# Shaping a minibinder against a peptidase M24 domain

How can a small helical protein grip a surface that mixes oily side chains, acidic groups and exposed backbone? Covering hydrocarbon is generally favorable, but polar groups that lose their water need new partners. This is the problem facing a 66-residue minibinder against a peptidase M24 domain-containing protein from Gammaproteobacteria. All structures and binding effects here come from a prediction model, not from experiments.

Target sequence: MMYNILTGDVGPRHHAMNTACAEALDACQQRLSAGNTVGDLFAAHDQVMQSHGFAHAALSACGYSVGISYPPSWMDWPMIWKDNSQTLEAGMVFFLHMILLDDRTGLSMCLGETAIVTEGACEPVSRVPRQIIQS

Starting binder: GDRELYEFMEREKRKAIAASKRKDPKRTLRMLEAFMRLMMFAYRNGMPLEVAKEDIRMAARFIARQ

Predicted starting complex, target first:
């Protein structure tokens, strides 16, 4: 679980961004099962960000596969981006990241989680609850 | 290719430093370079070049306003 660390006051816009990121994360996890594609994960993220009015702030990628190799070699594994047709297989591990950079307001939000692909529902690898953490 | 993206990244770094309201170009550059590493990774793993460029433009605008 990646924490979103904020400075200063947390207002309604930050909470709205957190909600969108949390829902996008959940939507990706619901599709994280063998037989779906990596692009299906991005499409789920994209749908949520659009529905919350954050399409303009969302990146064109929302995660990557985490291999058993040590860095930097793990960086050669698949990225979750639009139209990536790679099929998910049980045992794959993905780091999902929901990143919003809102140029209109100057606010940003980042929420992430690692999960393991199975034949059914994915197995999240988390040690910390999803919540806003203020510094 | 990679060279075209690197050249684009260099141009965007110069623009962001020039447009920065922070008046700390080293911090602006560090933030943008961290994001650019993510985009190079995405490009090398299948993201189309023009998609990576557009994300870089968005991030550069955001960071320059910080």
């Amino acid at each position: 679980m990646m924490y979103n660390i904020l400075t200063g006051d947390v207002g309604p816009r930050h909470h709205a961004m957190n909600t969108a990121c949390a829902e996008a994360l959940d939507a990706c996890q619901q599709r994280l099962s063998a037989g779906n594609t990596v692009g299906d994960l991005f499409a789920a993220h994209d749908q949520v960000m659009q529905s919350h009015g954050f399409a303009h702030a969302a990146l064109s990628a929302c995660g990557y596969s985490v291999g058993i190799s040590y860095p930097p070699s793990w960086m050669d594994w698949p990225m979750i981006w639009k139209d990536n047709s790679q099929t998910l297989e049980a045992g794959m591990v993905f780091f999902l990241h929901m990143i919003l950079l809102d140029d209109r307001t100057g606010l940003s939000m980042c929420l992430g989680e690692t999960a393991i692909v199975t034949e059914g529902a994915c197995e999240p690898v988390s040690r910390v609850p999803r919540q806003i953490i203020q510094s | 290719g990679d060279r075209e993206l690197y050249e684009f990244m260099e141009r965007e770094k110069r623009k962001a430093i020039a447009a920065s309201k922070r008046k700390d170009p080293k911090r602006t550059l560090r933030m943008l370079e961290a994001f650019m590493r993510l985009m190079m990774f995405a490009y090398r793993n299948g993201m189309p070049l023009e998609v990576a460029k557009e994300d870089i433009r968005m991030a550069a605008r955001f960071i320059a306003r910080q």

Each round mutates the template, meaning the best binder so far.

## Round 1: Glu54→Arg and Arg65→Met

On binder helix 3, Glu54 has no stable contact, while Arg65 forms a salt bridge with target Asp103 and hydrogen-bonds to its backbone. The variant is expected to be a much stronger binder and becomes the template.

Arg54 hydrogen-bonds to the target backbone at Ala55, His56 and Ala58, and Met65 lies against target Asp103, Thr105 and Gly106. Removing a negative charge near backbone carbonyls may help, as may the new packing, but their effects cannot be separated.

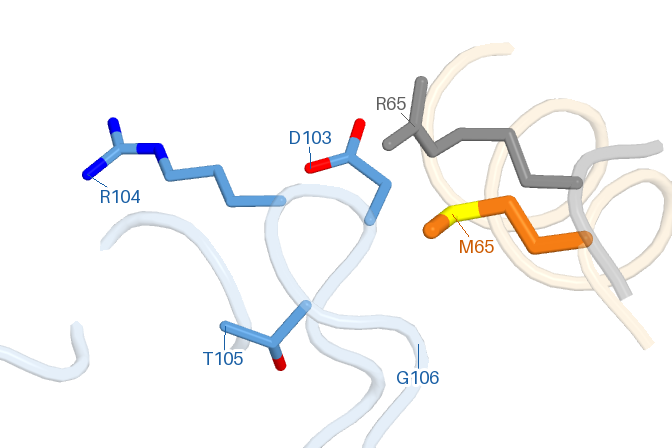
Arg65→Met beside target Asp103, Thr105 and Gly106, with the old side chain gray, the new one orange and the target blue. In every panel, a dashed line is a polar contact in that particular model; the description keeps to bonds found in a majority of the models.

## Round 2: Phe62→His

Phe62, on helix 3, rests against target Leu101, Asp103, Gly106, Leu107 and Ser108. The mutation is predicted to weaken binding, so the template stands.

His62 hydrogen-bonds to the backbone of target Gly106 and Leu107, but its packing shrinks to Leu101 and Gly106. The bonds probably fail to repay the loss of a larger, more hydrophobic ring.

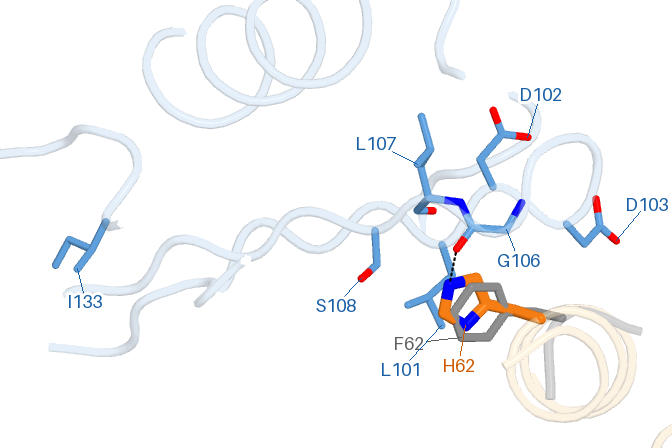
Phe62→His among target Leu101, Gly106, Leu107 and Ser108.

## Round 3: Phe35→Ala and Gln66→Asn

Phe35 on helix 2 touches target Leu59, and the terminal Gln66 hydrogen-bonds to the backbone of target Gly106. This pair underperforms badly in silico and is dropped.

The binder cannot be placed reliably, so its new contacts are unknown. Alanine may leave a hydrophobic gap, or the shorter asparagine may miss its partner.

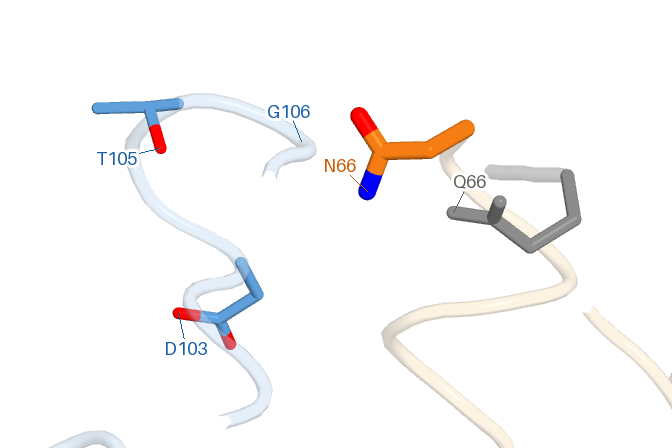
Gln66→Asn near target Asp103, Thr105 and Gly106.

## Round 4: Met47→Leu

Met47, in the loop between helices 2 and 3, contacts target Ser60. Leucine is expected to help and joins the template.

Leu47 meets target Tryptophan at position 81, while binder Phe41 gains target Tyr64 and Trp77 in place of Met75, and binder Asn45 reaches target Met79. A branched, less flexible side chain may seat the loop better against Trp81.

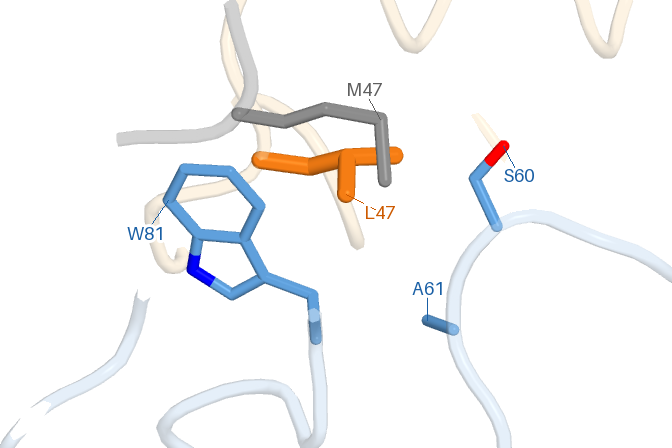
Met47→Leu with target Ser60, Ala61 and Trp81.

## Round 5: Leu38→Asp and Arg61→Tyr

Leu38 on helix 2 has no persistent partner, whereas Arg61 on helix 3 lies against target Asp103 in a salt bridge. The result is far inferior by the score and is discarded.

No trustworthy complex emerges. Tyrosine cannot supply the positive charge, and aspartate is a poor helix former, so either could be responsible.

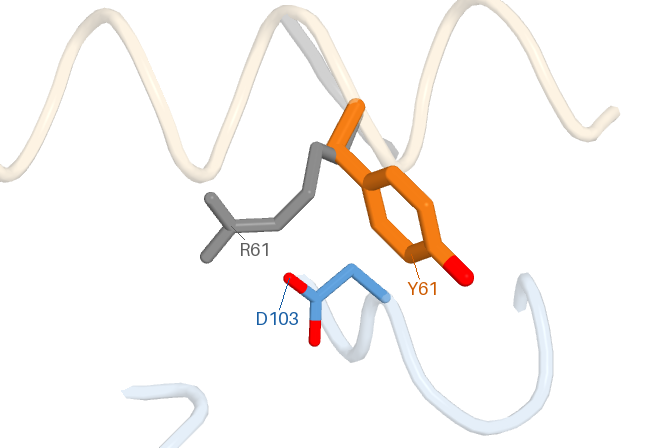
Arg61→Tyr near target Asp103, with the variant overlaid on the template's pose.

## Round 6: Thr28→Ser, Arg54→Glu and Met58→Leu

Thr28 on helix 2 makes no lasting contact. On helix 3, Arg54 bonds to the backbone of target Ala58, and Met58 touches target Ala57. Together the mutations are expected to hurt, and none is kept.

Neither Ser28 nor Glu54 engages the target, while Leu58 retains target Ala57 and adds Asp103. Restoring a negative charge at binder position 54 is a plausible cause, though it is not isolated.

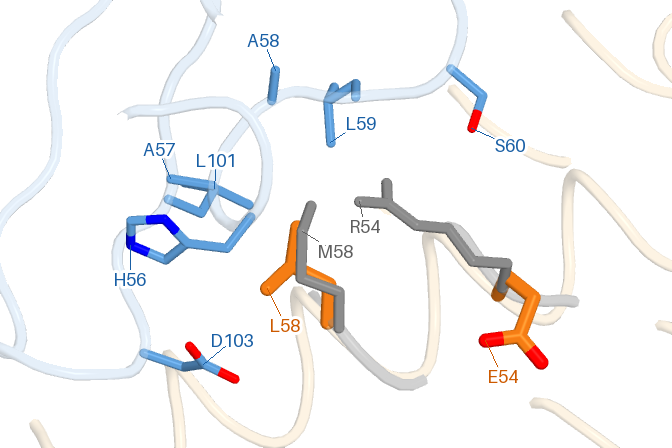
Met58→Leu and Arg54→Glu alongside target His56, Ala57, Ala58 and Asp103.

## Round 7: Pro48→Phe and Arg61→Glu

The loop residue Pro48 leans on target Trp81, and Arg61 pairs with target Asp103. These changes are predicted to weaken binding greatly, leaving the template unchanged.

The binder's placement becomes uncertain. Glutamate would probably repel target Asp103, and losing proline may loosen the binder's loop.

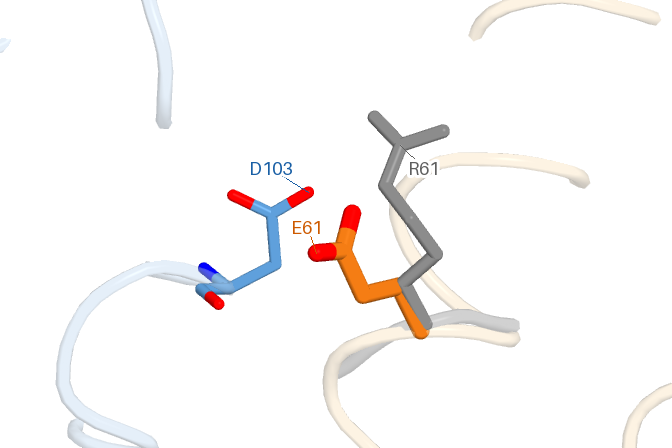
Arg61→Glu beside target Asp103, with the variant superimposed on the template's pose.

## Round 8: Met65→Ala

Met65, at the end of helix 3, covers target Asp103 and Gly106. The alanine variant is expected to be a much weaker binder and is set aside.

Ala65 holds no consistent contact. In this template, the long side chain seems to keep the helix end against the target loop.

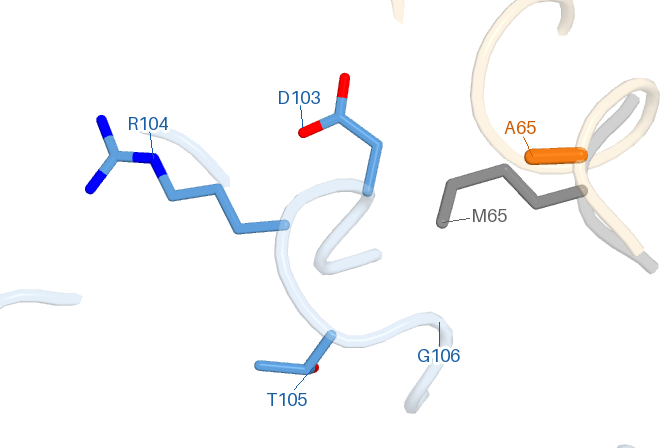
Met65→Ala facing target Asp103 through Gly106.

## Round 9: Gly46→Tyr, Val51→Thr and Gln66→His

Gly46 in the loop grazes target Trp81, Val51 on helix 3 brushes target Ser60, and Gln66 bonds to the backbone of target Gly106. The combination underperforms in silico and is not adopted.

Tyr46 packs against target Met79 and Trp81, Thr51 remains marginal, and His66 keeps the backbone bond. However, binder Phe41 loses target Tyr64 and Met79, and binder Ala42 also loses Met79. The bulky tyrosine may gain its contacts by displacing helix 2.

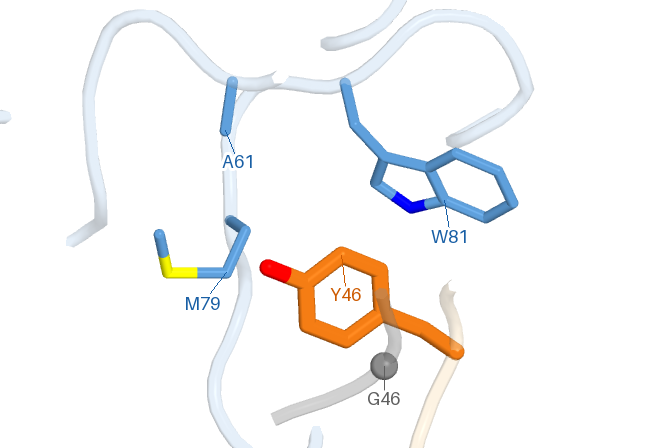
Gly46→Tyr near target Ala61, Met79 and Trp81.

## Round 10: Phe35→Ile

Phe35 on helix 2 sits against target Leu59. Predicted binding is essentially unchanged, and the template keeps phenylalanine.

Ile35 touches both Leu59 and Leu101 of the target, while binder Leu38 gains target Met79 and His97. This leucine patch apparently accepts hydrophobic bulk without requiring an aromatic ring.

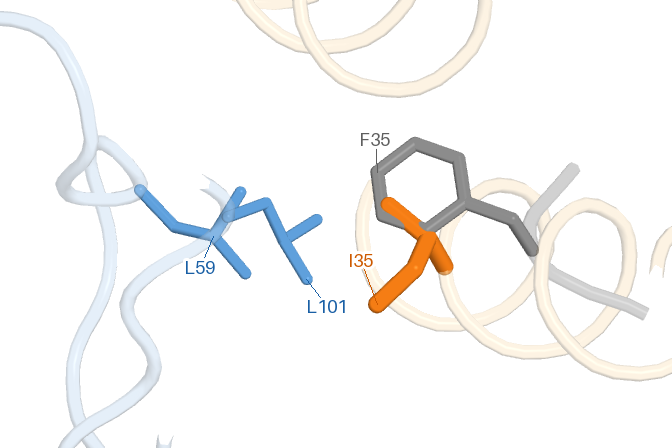
Phe35→Ile with target Leu59 and Leu101.

## Round 11: Phe41→Trp and Arg61→Met

Phe41 on helix 2 nestles among target Tyr64, Trp77 and Met79, while Arg61 holds its salt bridge to target Asp103. By the score the variant is greatly inferior, so the template stays.

There is no dependable pose to inspect. Tryptophan may crowd its neighbors, and methionine preserves much of arginine's length but none of its charge.

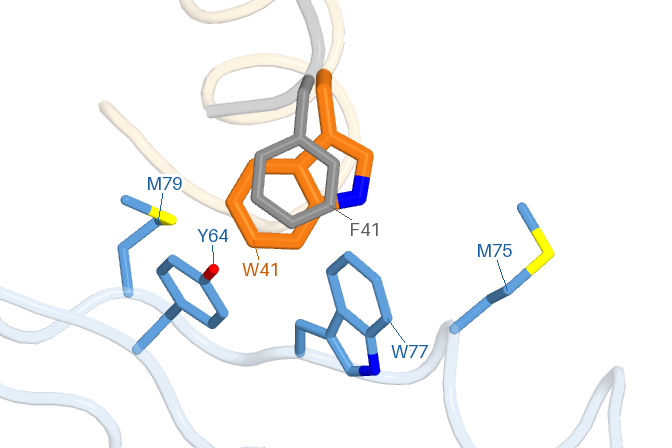
Phe41→Trp among target Tyr64, Met75, Trp77 and Met79, with the variant overlaid on the template's pose.

## Round 12: Arg37→Glu, Met58→Phe and Arg61→Glu

Arg37 on helix 2 lacks a regular partner, Met58 touches target Ala57, and Arg61 pairs with target Asp103. The trio is expected to hurt severely and is rejected.

The prediction settles on no reliable arrangement. Every variant lacking binder Arg61 shares this fate, which suggests that its salt bridge matters, although each also carries other mutations.

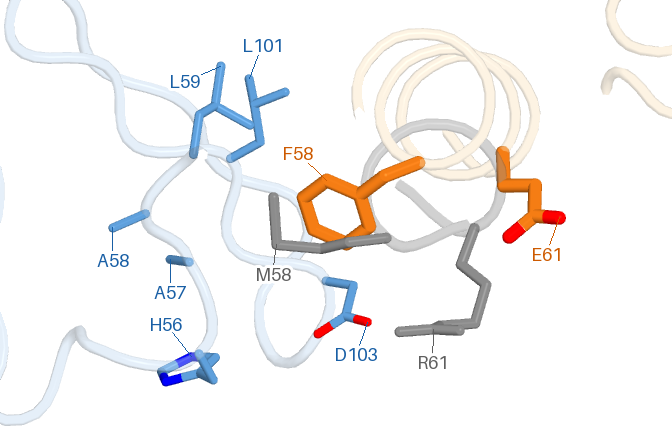
Met58→Phe and Arg61→Glu near target Ala57, Leu59, Leu101 and Asp103.

## Round 13: Ala42→Ser and Leu49→Glu

Ala42 on helix 2 contacts target Met79, while Leu49, at the start of helix 3, has no firm contact. The pair outperforms the template in silico and is carried forward.

Ser42 still touches target Met79 and Glu49 remains unengaged, so the contacts do not explain the gain. Glutamate often stabilizes the first turn of a helix, which might contribute.

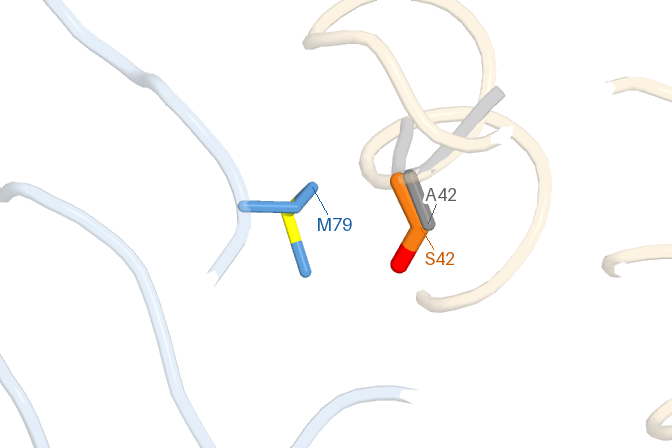
Ala42→Ser beside target Met79.

## Round 14: Val51→Leu, Met58→Leu and Met65→Ala

Along helix 3, Val51 only skims target Ser60 and Trp81, Met58 meets target Ala57, and Met65 covers target Asp103 and Gly106. The set is predicted to strengthen binding, and all three enter the template.

Leu51 now packs against target Ser60 and Trp81, Leu58 keeps target Ala57, and Ala65 touches target Asp103. The longer Leu51 plausibly fills space that valine leaves open. Met65→Ala alone is expected to hurt greatly in round 8, so its cost appears to depend on the surrounding sequence, perhaps through how the helix sits.

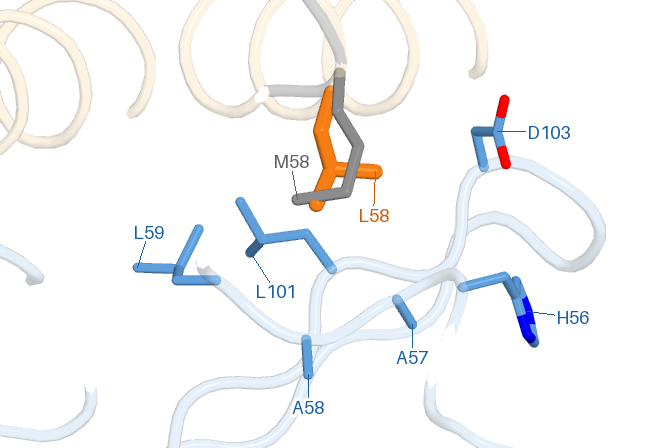
Met58→Leu near target Ala57, Leu59, Leu101 and Asp103.

## Round 15: Phe35→Leu and Lys53→Arg

Phe35 now rests on target Leu101, and Lys53 on helix 3 has no sustained contact. This variant is superior by the score and becomes the template.

Leu35 keeps target Leu101, while Arg53 finds no steady partner. Leucine may fit the patch more comfortably, but the contacts do not reveal which mutation helps.

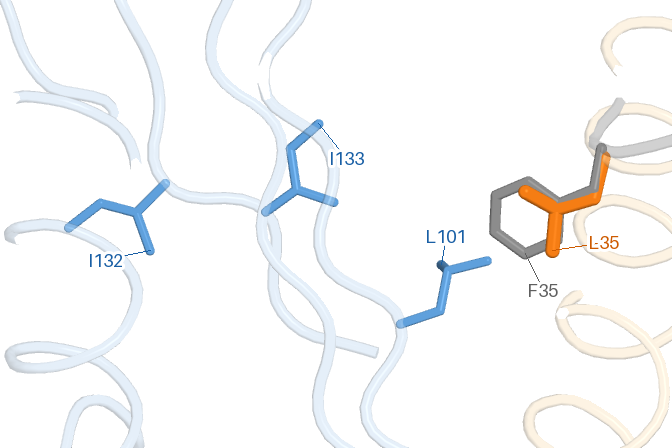
Phe35→Leu with target Leu101, Ile132 and Ile133.

## Round 16: Arg54→Tyr

Arg54 on helix 3 hydrogen-bonds to the backbone of target Ala55 and Ala58. The variant performs about equally in silico, and arginine stays.

Tyr54 only grazes target His56, Ala58 and Ser60. The hydrogen bonds thus seem dispensable here, and avoiding glutamate may matter more than having arginine.

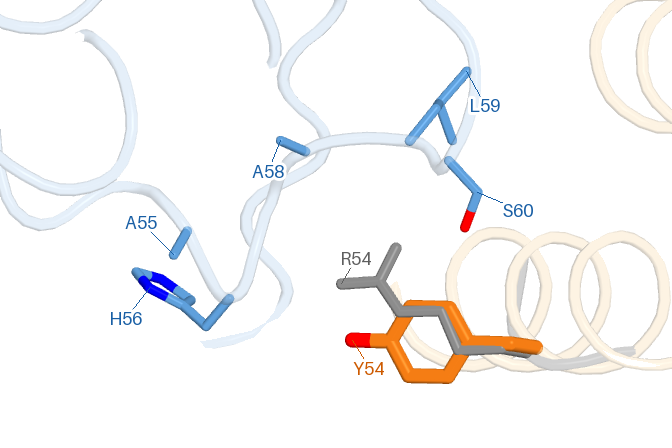
Arg54→Tyr beside target Ala55, His56, Ala58 and Ser60.

## The resulting design

The best design overall is the template from round 15, expected to be a far stronger binder than the start. It carries Phe35→Leu, Ala42→Ser, Met47→Leu, Leu49→Glu, Val51→Leu, Lys53→Arg, Glu54→Arg, Met58→Leu and Arg65→Ala.

Final binder: GDRELYEFMEREKRKAIAASKRKDPKRTLRMLEALMRLMMFSYRNGLPEELARRDIRLAARFIAAQ

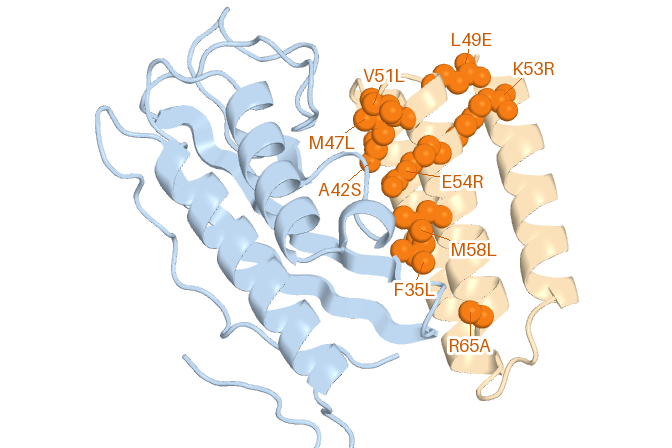
The final complex, with the target pale blue, the binder pale orange and side chains that differ from the start as orange spheres.

## What this target wants from a binder

The predictions favor hydrophobic side chains on two patches. Around target Leu101, they prefer phenylalanine to histidine at binder position 62 and accept leucine, isoleucine or phenylalanine at 35. Around target Ser60, Met79 and Trp81, they favor leucine at binder position 47 and probably 51, supported by binder Phe41 and Pro48.

Among polar contacts, they appear to favor a positive charge at binder position 61, opposite target Asp103. Binder Asp55 hydrogen-bonds to target Ser60, and binder Gln66 to the backbone of target Gly106, although the first is never mutated and the second never alone. Binder position 54 accepts arginine or tyrosine.

The predictions argue against acidic residues at binder positions 38, 54 and 61, alanine at 35, and added aromatic bulk at 41, 46 or 48, though all these warnings come from combined mutations. Shortening binder residue 65 is disfavored alone and tolerated in a design that also has Leu51 and Leu58, so it is best judged together with the rest of its helix.